# Mutating an antibody against ribosomal protein L30

The target is 50S ribosomal protein L30 from Candidatus Woesearchaeota. The site is largely helical, with adjoining loops, and mixes leucines with lysines and glutamates.

Target sequence: MAKKKEISEELKLLKEKVKDGKAILGTERVLKQLRLGNLDRIFLASNCPSEVKKDLTINAGLVGATLIDLELSNEELGVLCKKNFFITVLGIVKE

Starting antibody Fv: VH: EVQLEESGGGLVTPGGSLRLSCAASGYDLYDARLSWVRQTPEKRLEWVAFILEVLDLISYPDTVKGRFTISRDDAKNTLYLQMSSLQSEDTAMYYCTRTRSYRKYYWGRGTTLTVSS VL: QAVVTQESALTTSPGETVTLTCRSSTGDGPAARRMNWVQEKPDHLFTGLIGAMAKRLAGVPVRFSGSLIGGKAALTITGAQTEDEAIYFCALNPLSYWVFGGGTKLTVL

Co-folded model of the target and the binder:
């Protein structure tokens, strides 16, 4: 119940921010903006490489950004964002 | 841990209707890849319904389209398969499945549907 | 409509290496990358073995491996064991649907 609501809320937020043009797509772009402290939260596809996840976890911790592990694969995350390419990492810009 | 338990199978005459249930535990259905798969008496596996709600994806093969409807009830954490216009070819063991990309597949123990006059 | 084709039966012995193959009628490289392998043992026990991109799924013994060879998917069991006697299904799984092969009955004598 509580876990179900939390994940649904995060995914609904993700969809809204992508629609509003407030999402950063791609590992290198997200890492860059994350290090600058410009991201509120980041989302990782379920098949994100472990080394990439490790690096992002460390950097998110340093700047206080929330890290969300998704069940969705990088292909499915691409579909969610209405892109014709795979998305492994996505970040949400601070307001 | 994810567990899937099917129920609702039984004996139905041709043209009848039946709803199968799949109790899912432990996870939010919104982002779960959920399917109904059946195994015929000839041991052939056939996919019959798919849902991934977060992507607005619901799909069916042509053999059951219009007759079968997959749905879910978030409050009960349950997946359904509503079947109508049943024919002998629909006789099978029906399984509820959930796949985790690149991690683990979850497969129920199945529930039997027999369509016989 | 895609058709997924597998050997109907294969026989091996304990300790031997055996390879099962799987071909999609629509496909070469891209289709082979979306092939999955599922094991069925008695009493309708289904277990996923290999997922997309020939990735071994969690908890699956290392003797099971997947490979992609020129539009074909292959499942190799290195050092087959008697408990590996089962029916092995290959399945094409694009984003939102499944196409199953007819299954390969593996006998381990």
């Amino acid at each position: 119940m509580a876990k179900k609501k939390e994940i649904s809320e995060e995914l609904k937020l993700l969809k809204e921010k992508v629609k509003d043009g407030k999402a950063i797509l791609g590992t290198e772009r997200v890492l860059k903006q994350l290090r600058l402290g410009n991201l509120d939260r980041i989302f990782l596809a379920s098949n994100c490489p472990s080394e990439v996840k490790k690096d992002l976890t460390i950097n998110a911790g340093l700047v206080g950004a929330t890290l969300i592990d998704l069940e969705l694969s990088n292909e499915e995350l691409g579909v969610l964002c209405k892109k014709n390419f795979f998305i492994t990492v996505l970040g949400i810009v601070k307001e | 841990e994810v567990q899937l338990e099917e129920s609702g199978g039984g004996l139905v005459t041709p043209g009848g209707s039946l709803r199968l249930s799949c109790a899912a535990s432990g996870y939010d259905l919104y982002d779960a890849r959920l399917s109904w798969v059946r195994q015929t008496p000839e041991k052939r596996l056939e996919w019959v319904a798919f849902i991934l709600e977060v992507l607005d994806l619901i799909s069916y093969p042509d053999t059951v389209k219009g007759r079968f409807t997959i749905s879910r009830d978030d409050a009960k954490n349950t997946l359904y398969l509503q079947m109508s216009s049943l024919q002998s070819e629909d006789t099978a063991m029906y399984y509820c499945t959930r796949t985790r990309s690149y991690r683990k597949y979850y497969w129920g123990r199945g529930t039997t549907l027999t369509v016989s006059s | 409509q895609a058709v997924v084709t597998q050997e109907s039966a294969l026989t091996t012995s304990p300790g031997e290496t055996v390879t099962l193959t799987c071909r999609s009628s629509t496909g070469d490289g891209p289709a082979a990358r979306r092939m999955n392998w599922v094991q069925e043992k008695p009493d309708h026990l289904f277990t996923g073995l290999i997922g997309a991109m020939a990735k071994r799924l969690a908890g699956v013994p290392v003797r099971f491996s997947g490979s992609l060879i020129g539009g074909k998917a292959a499942l190799t069991i290195t050092g087959a064991q008697t408990e590996d006697e089962a029916i092995y299904f290959c399945a094409l799984n694009p984003l939102s649907y499944w196409v199953f092969g007819g299954g390969t009955k593996l006998t381990v004598l």

All structures are models, and every effect on binding is a computed estimate that no experiment has tested.

Antibody residues are marked HC (heavy chain) or LC (light chain) and numbered sequentially along each chain; unmarked numbered residues belong to the target. Each round mutates the template, the best design so far.

## Round 1: HC Phe55 and LC Lys34

What happens with phenylalanine in place of HC Leu55 and lysine in place of LC Arg34?

Predicted binding weakens sharply, and no reliable pose emerges. In the template, HC Leu55 in CDR-H2 rests against Glu76, Val79 and Leu80, while LC Arg34 in CDR-L1 pairs with Glu75. Lysine preserves the charge, so the bulkier ring is the likelier problem.

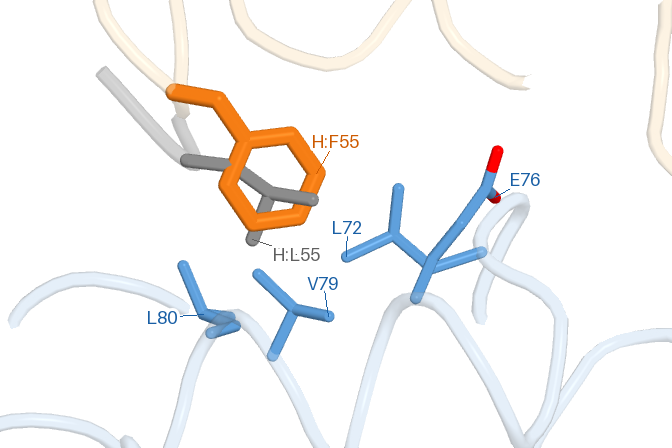
Phenylalanine replaces HC Leu55 near Glu76, Val79 and Leu80, with the old side chain gray, the new orange and target residues blue. These views use one predicted model apiece and draw its polar contacts as dashes; some don't hold up in repeat predictions, and the text doesn't count them.

## Round 2: HC Ser100

How does serine fare in place of HC Arg100?

It is predicted to be harmless, though no improvement, so the template stays. The CDR-H3 arginine lies against Glu71 and forms a salt bridge with it, whereas serine only grazes it. That charge pair appears dispensable.

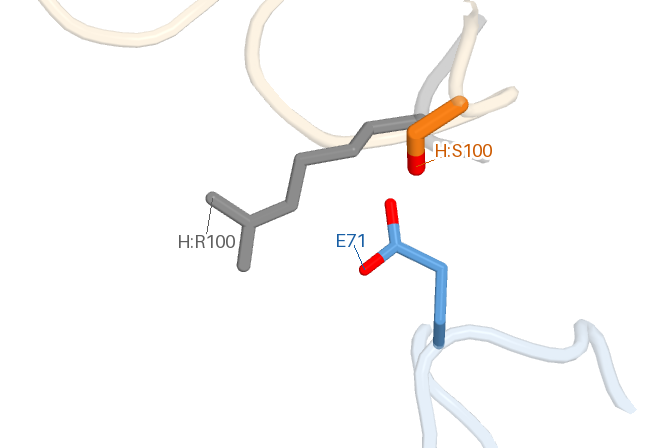
Serine replaces HC Arg100 beside Glu71.

## Round 3: HC Leu31 and HC His33

What follows from leucine in place of HC Asp31 and histidine in place of HC Arg33?

The design ranks far lower and has no dependable pose. In CDR-H1, HC Asp31 contacts Leu11, and HC Arg33 bridges to Glu76 and hydrogen-bonds to the Glu71 backbone. Shorter, mostly neutral histidine may serve that acidic patch poorly, but either mutation could be responsible.

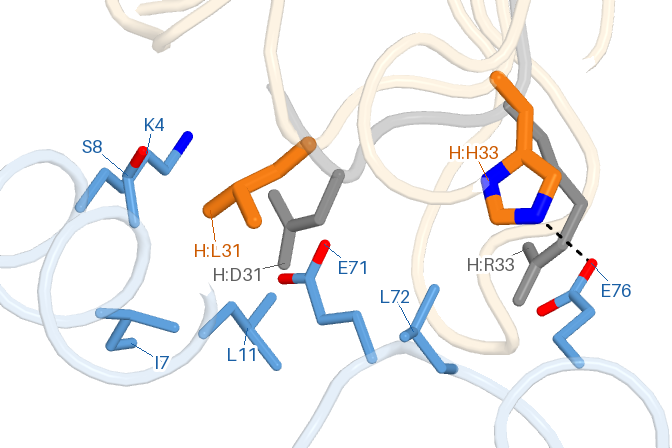
Leucine replaces HC Asp31 and histidine HC Arg33, near Leu11, Glu71 and Glu76.

## Round 4: HC Thr98 and LC Tyr95

What about threonine in place of HC Arg98, with tyrosine in place of LC Leu95?

This is a much poorer predicted binder, with no trustworthy placement. Threonine cannot reproduce the CDR-H3 arginine's salt bridge to Glu71, and tyrosine adds bulk where the CDR-L3 leucine meets Glu76. Either could matter.

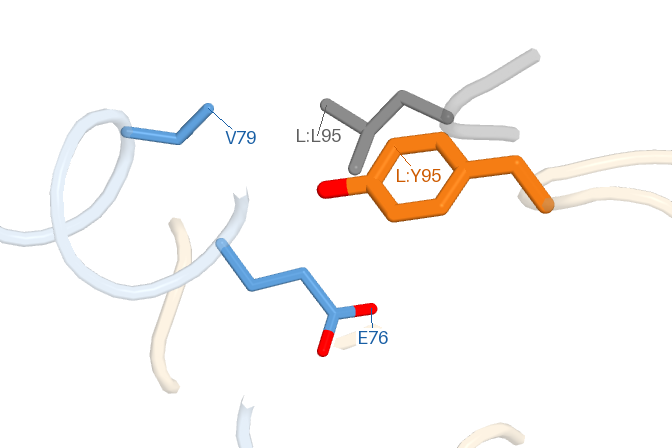
Tyrosine replaces LC Leu95 near Glu76 and Val79.

## Round 5: HC Gln30

What does glutamine do in place of HC Tyr30?

Alone, it is predicted to be very harmful, leaving the pose uncertain. The CDR-H1 tyrosine lies across Ser8, Leu11 and Lys12. Its broad ring probably covers this helix face in a way that flexible, polar glutamine cannot.

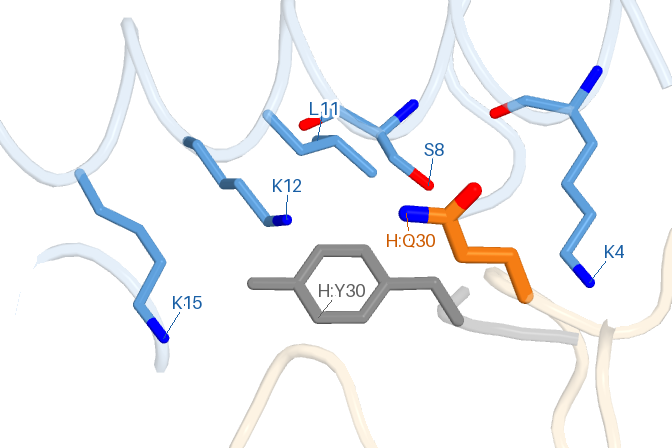
Glutamine replaces HC Tyr30 near Ser8, Leu11 and Lys12, with the variant overlaid on the earlier pose.

## Round 6: HC His30 and HC Ile54

How does the antibody respond to histidine in place of HC Tyr30 and isoleucine in place of HC Val54?

It ranks far lower, without a convincing pose. HC Val54 in CDR-H2 nestles against Leu11 and Leu72, its backbone hydrogen-bonded to Lys15. Isoleucine might crowd that spot, or histidine's smaller, more polar ring might cover too little of the helix.

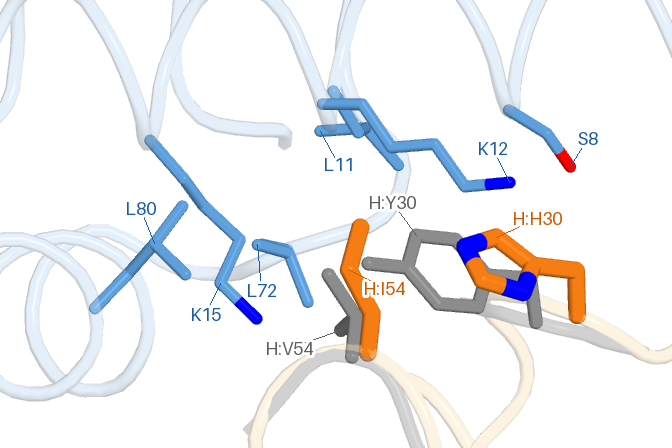
Histidine replaces HC Tyr30 and isoleucine HC Val54 near Leu11, Lys15 and Leu72, overlaid on the earlier pose.

## Round 7: HC Lys33 and HC Ser103

What comes of lysine in place of HC Arg33 and serine in place of HC Arg103?

Predicted binding is essentially unchanged, and the starting design remains the template. Lysine keeps the Glu76 salt bridge but loses the hydrogen bond to Glu71. Serine gives up only a faint CDR-H3 contact with Ser46. Meanwhile HC Asp56 gains a salt bridge to Lys15, perhaps offsetting the losses.

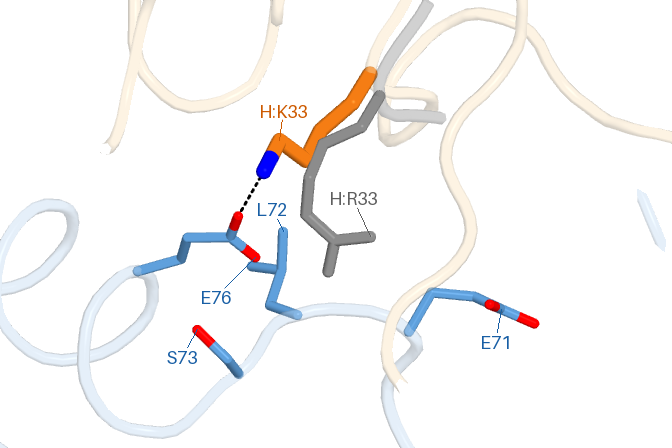
Lysine replaces HC Arg33 near Glu71 and Glu76.

## Round 8: HC His31 and HC Trp54

What is the effect of histidine in place of HC Asp31 and tryptophan in place of HC Val54?

The modelled interface deteriorates badly, and no clear pose survives. Both original residues touch Leu11, and both replacements are larger. Crowding is plausible, though this pair cannot show where.

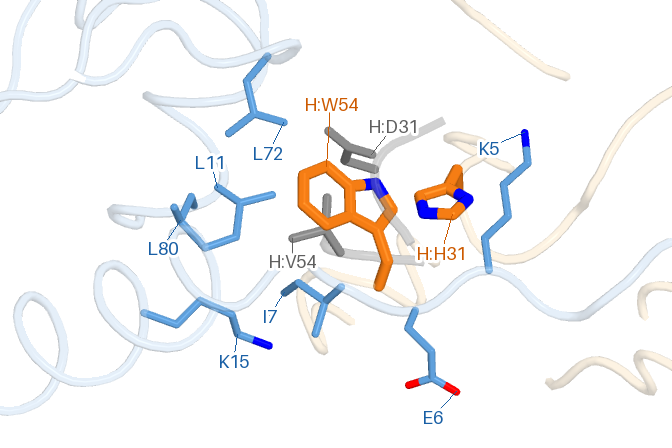
Histidine replaces HC Asp31 and tryptophan HC Val54, near Leu11, Lys15 and Leu72.

## Round 9: HC Met52 and HC Glu102

Where do methionine in place of HC Leu52 and glutamate in place of HC Tyr102 lead?

Together they are predicted to strengthen binding, and this becomes the template. Methionine in CDR-H2 meets Glu76 as leucine did. Glutamate in CDR-H3 trades tyrosine's contact with Asn47 for a light touch on Ser46. Elsewhere, HC Asp56 pairs with Lys15 and HC Val54 leaves Leu72, suggesting a small repositioning.

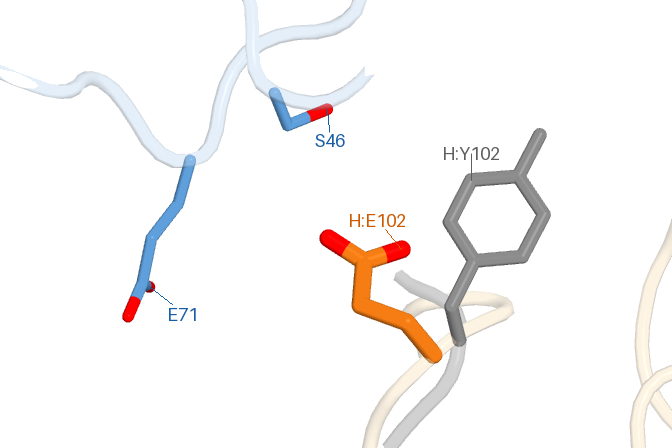
Glutamate replaces HC Tyr102 near Ser46 and Glu71, with the old binder overlaid on the new pose.

## Round 10: HC Trp54

How does tryptophan in place of HC Val54 behave by itself?

It is predicted to weaken binding severely, and the pose becomes unreliable. Valine sits against Leu11 with its backbone bonded to Lys15, apparently leaving no room for a double ring. Tryptophan alone could therefore account for round 8.

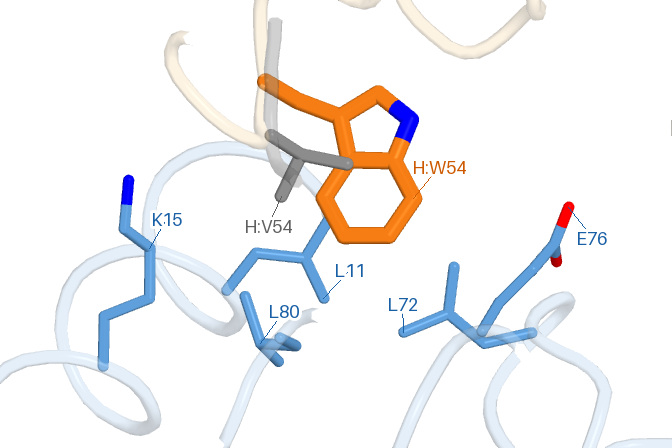
Tryptophan replaces HC Val54 near Leu11, Lys15 and Leu72.

## Round 11: HC Gly101 and LC Lys34

What results from glycine in place of HC Ser101 and lysine in place of LC Arg34?

The design ranks higher, and both mutations carry forward. Lysine keeps the Glu75 salt bridge. Glycine brushes Glu71, where the template's serine has no lasting contact, and may let CDR-H3 settle more easily. Credit cannot be divided, but suspicion for round 1 now falls more heavily on phenylalanine.

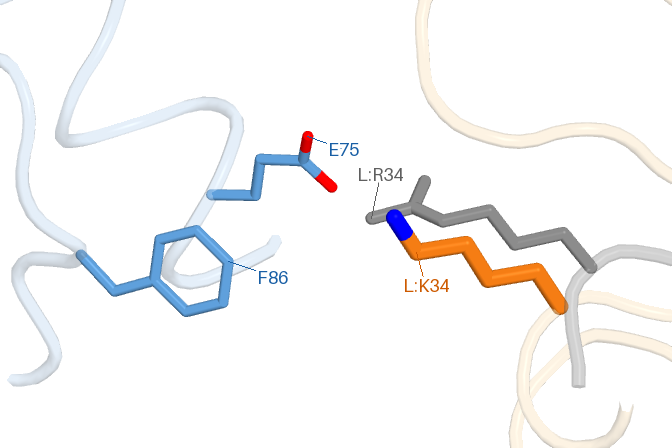
Lysine replaces LC Arg34 near Glu75 and Phe86.

## Round 12: HC Thr30 and HC Thr55

What happens with threonine in place of both HC Tyr30 and HC Leu55?

The result is a far poorer predicted binder with no settled pose. Small, polar threonine probably covers neither the tyrosine's patch around Leu11 nor the leucine's at Val79 and Leu80, although the two losses cannot be separated.

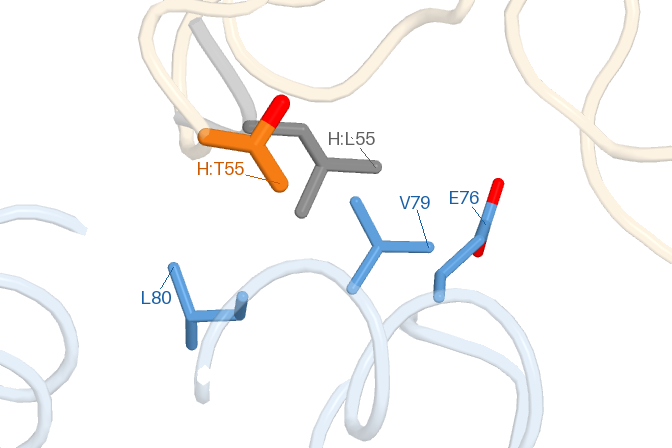
Threonine replaces HC Leu55 near Glu76, Val79 and Leu80.

## Round 13: HC Tyr102

What does restoring tyrosine in place of HC Glu102 do?

The reversal ranks lower, so glutamate stays and probably contributed in round 9. Glutamate only skims Ser46, and tyrosine only skims Ser73, so the contacts do not explain the preference.

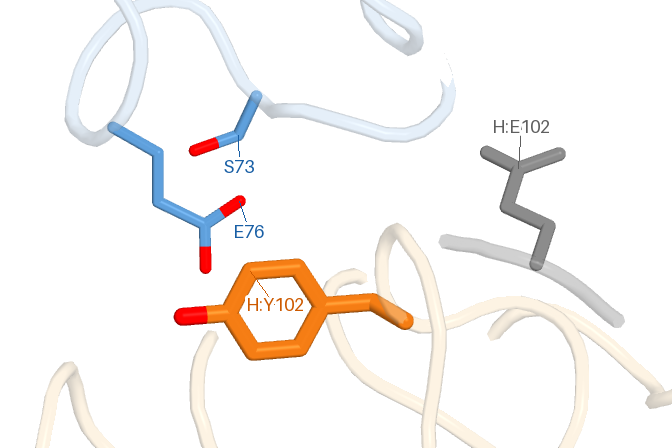
Tyrosine replaces HC Glu102 near Ser73 and Glu76, with the old binder overlaid on the new pose.

## Round 14: HC Lys52

How does lysine perform in place of HC Met52?

It is predicted to weaken binding. Methionine's packing against Glu76 gives way to a salt bridge, and HC Asp56 gains another with Lys82. Stripping water from a partly buried lysine may cost more than those pairs repay, which would favor a nonpolar chain here.

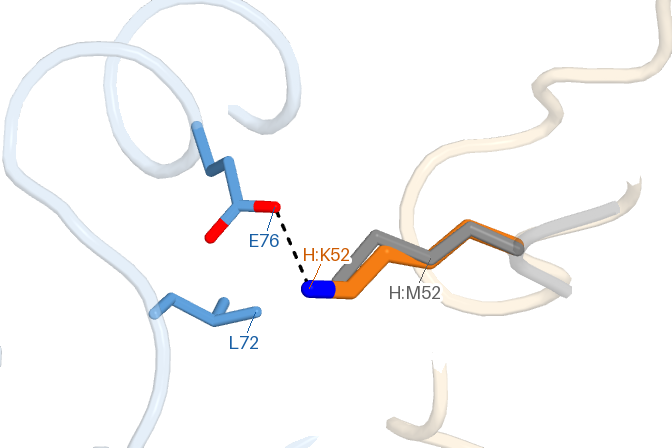
Lysine replaces HC Met52 near Leu72 and Glu76.

## Round 15: LC Tyr34

What changes with tyrosine in place of LC Lys34?

The design ranks about level, and the template keeps lysine. The salt bridge to Glu75 dwindles to a glancing contact, so this pairing seems to contribute little, as is common for charges exposed to water.

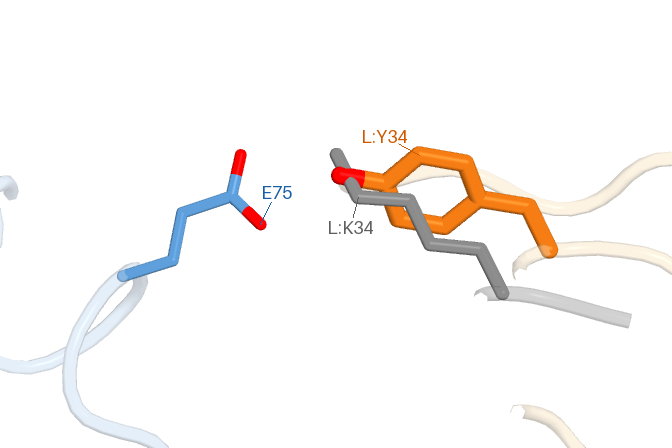
Tyrosine replaces LC Lys34 beside Glu75.

## Round 16: HC Leu26 and LC Tyr95

What about leucine in place of HC Gly26, with tyrosine in place of LC Leu95?

The pair is predicted to be harmful. The CDR-H1 backbone keeps its hydrogen bond to Lys4, and tyrosine presses on and hydrogen-bonds to Glu76, which leucine scarcely reaches in this template. These contacts do not explain the decline; losing glycine's backbone freedom is one possibility.

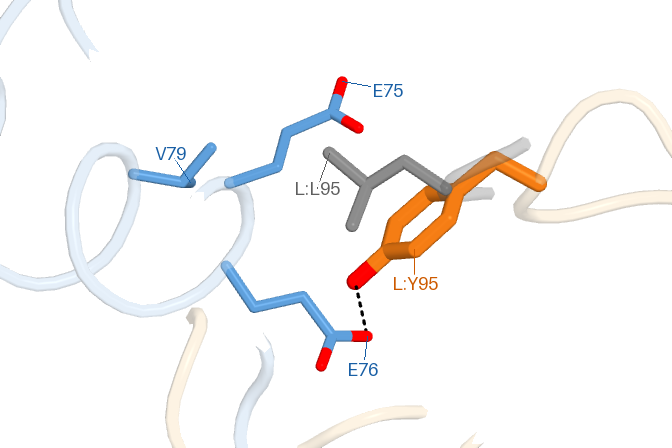
Tyrosine replaces LC Leu95 near Glu75, Glu76 and Val79.

## Round 17: LC Met98

What is the effect of methionine in place of LC Trp98?

The modelled interface improves, giving a new template. Neither side chain holds a steady target contact from this CDR-L3 position, so the effect is presumably indirect, perhaps through repacking between the chains. HC Asp56 gains a salt bridge to Lys82 and LC Leu95 settles against Glu75, while HC Arg33 loses its bridge to Glu76.

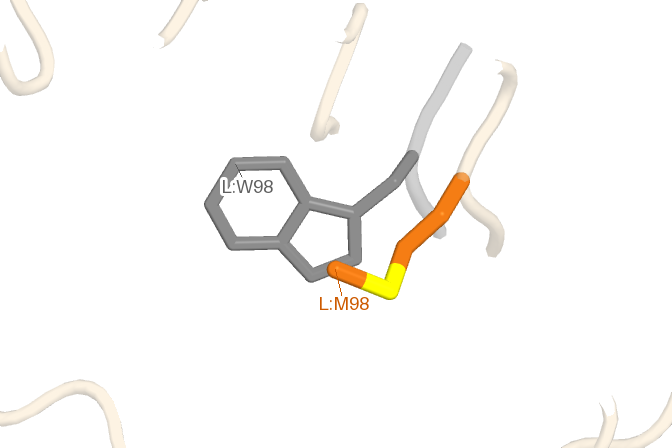
Methionine replaces LC Trp98, with no target residue close enough to draw.

## Round 18: HC Tyr100 and LC Gly54

What follows from tyrosine in place of HC Arg100 and glycine in place of LC Ala54?

The design ranks much lower. Arginine rests on Glu71, whereas tyrosine lies against Lys4 and hydrogen-bonds to it. LC position 54, in CDR-L2, has no steady target contact either way. Since serine was tolerated in round 2, the ring's bulk or a loosened CDR-L2 seems a likelier cause than the lost charge.

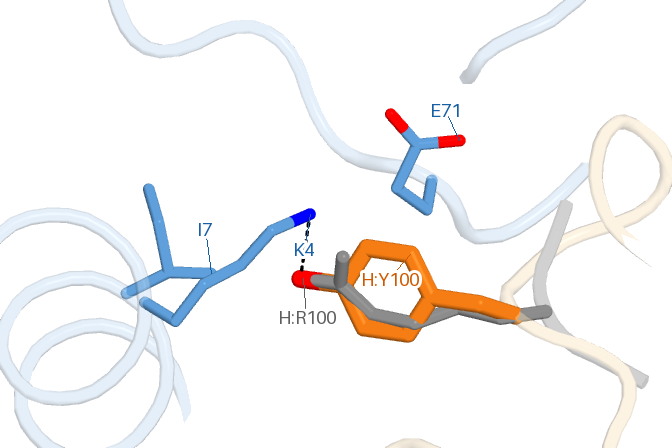
Tyrosine replaces HC Arg100 near Lys4, Ile7 and Glu71.

## The resulting design

The best design comes from round 17 and carries HC Met52, HC Gly101, HC Glu102, LC Lys34 and LC Met98. It ranks far higher than the start, with moderate confidence in its predicted interface.

Final sequence: VH: EVQLEESGGGLVTPGGSLRLSCAASGYDLYDARLSWVRQTPEKRLEWVAFIMEVLDLISYPDTVKGRFTISRDDAKNTLYLQMSSLQSEDTAMYYCTRTRGERKYYWGRGTTLTVSS VL: QAVVTQESALTTSPGETVTLTCRSSTGDGPAARKMNWVQEKPDHLFTGLIGAMAKRLAGVPVRFSGSLIGGKAALTITGAQTEDEAIYFCALNPLSYMVFGGGTKLTVL

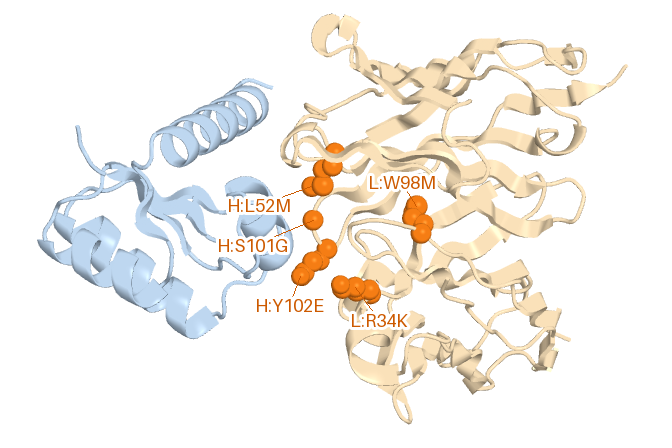
The final complex shows the target in pale blue, the binder in pale orange and the mutated side chains as orange spheres.

## What this target wants from a binder

The predictions favor close-fitting, largely nonpolar contacts: tyrosine at HC 30 across Ser8, Leu11 and Lys12, compact valine at HC 54 against Leu11 and Leu72, and methionine at HC 52 on Glu76. Leucine at HC 55 covers Val79 and Leu80, though its replacements were only tested alongside other mutations.

Around this core, the final model has HC Asp28 hydrogen-bonded to Ser8 and HC Asp56 paired with Lys15 and Lys82. The salt bridges from HC 100 and LC 34 appear optional, while glutamate at HC 102 and methionine at LC 98 are favored despite little or no direct contact.

The predictions argue against smaller polar residues at HC 30, tryptophan at HC 54 and lysine at HC 52. On this surface, they favor preserving the fit over adding salt bridges or hydrogen bonds.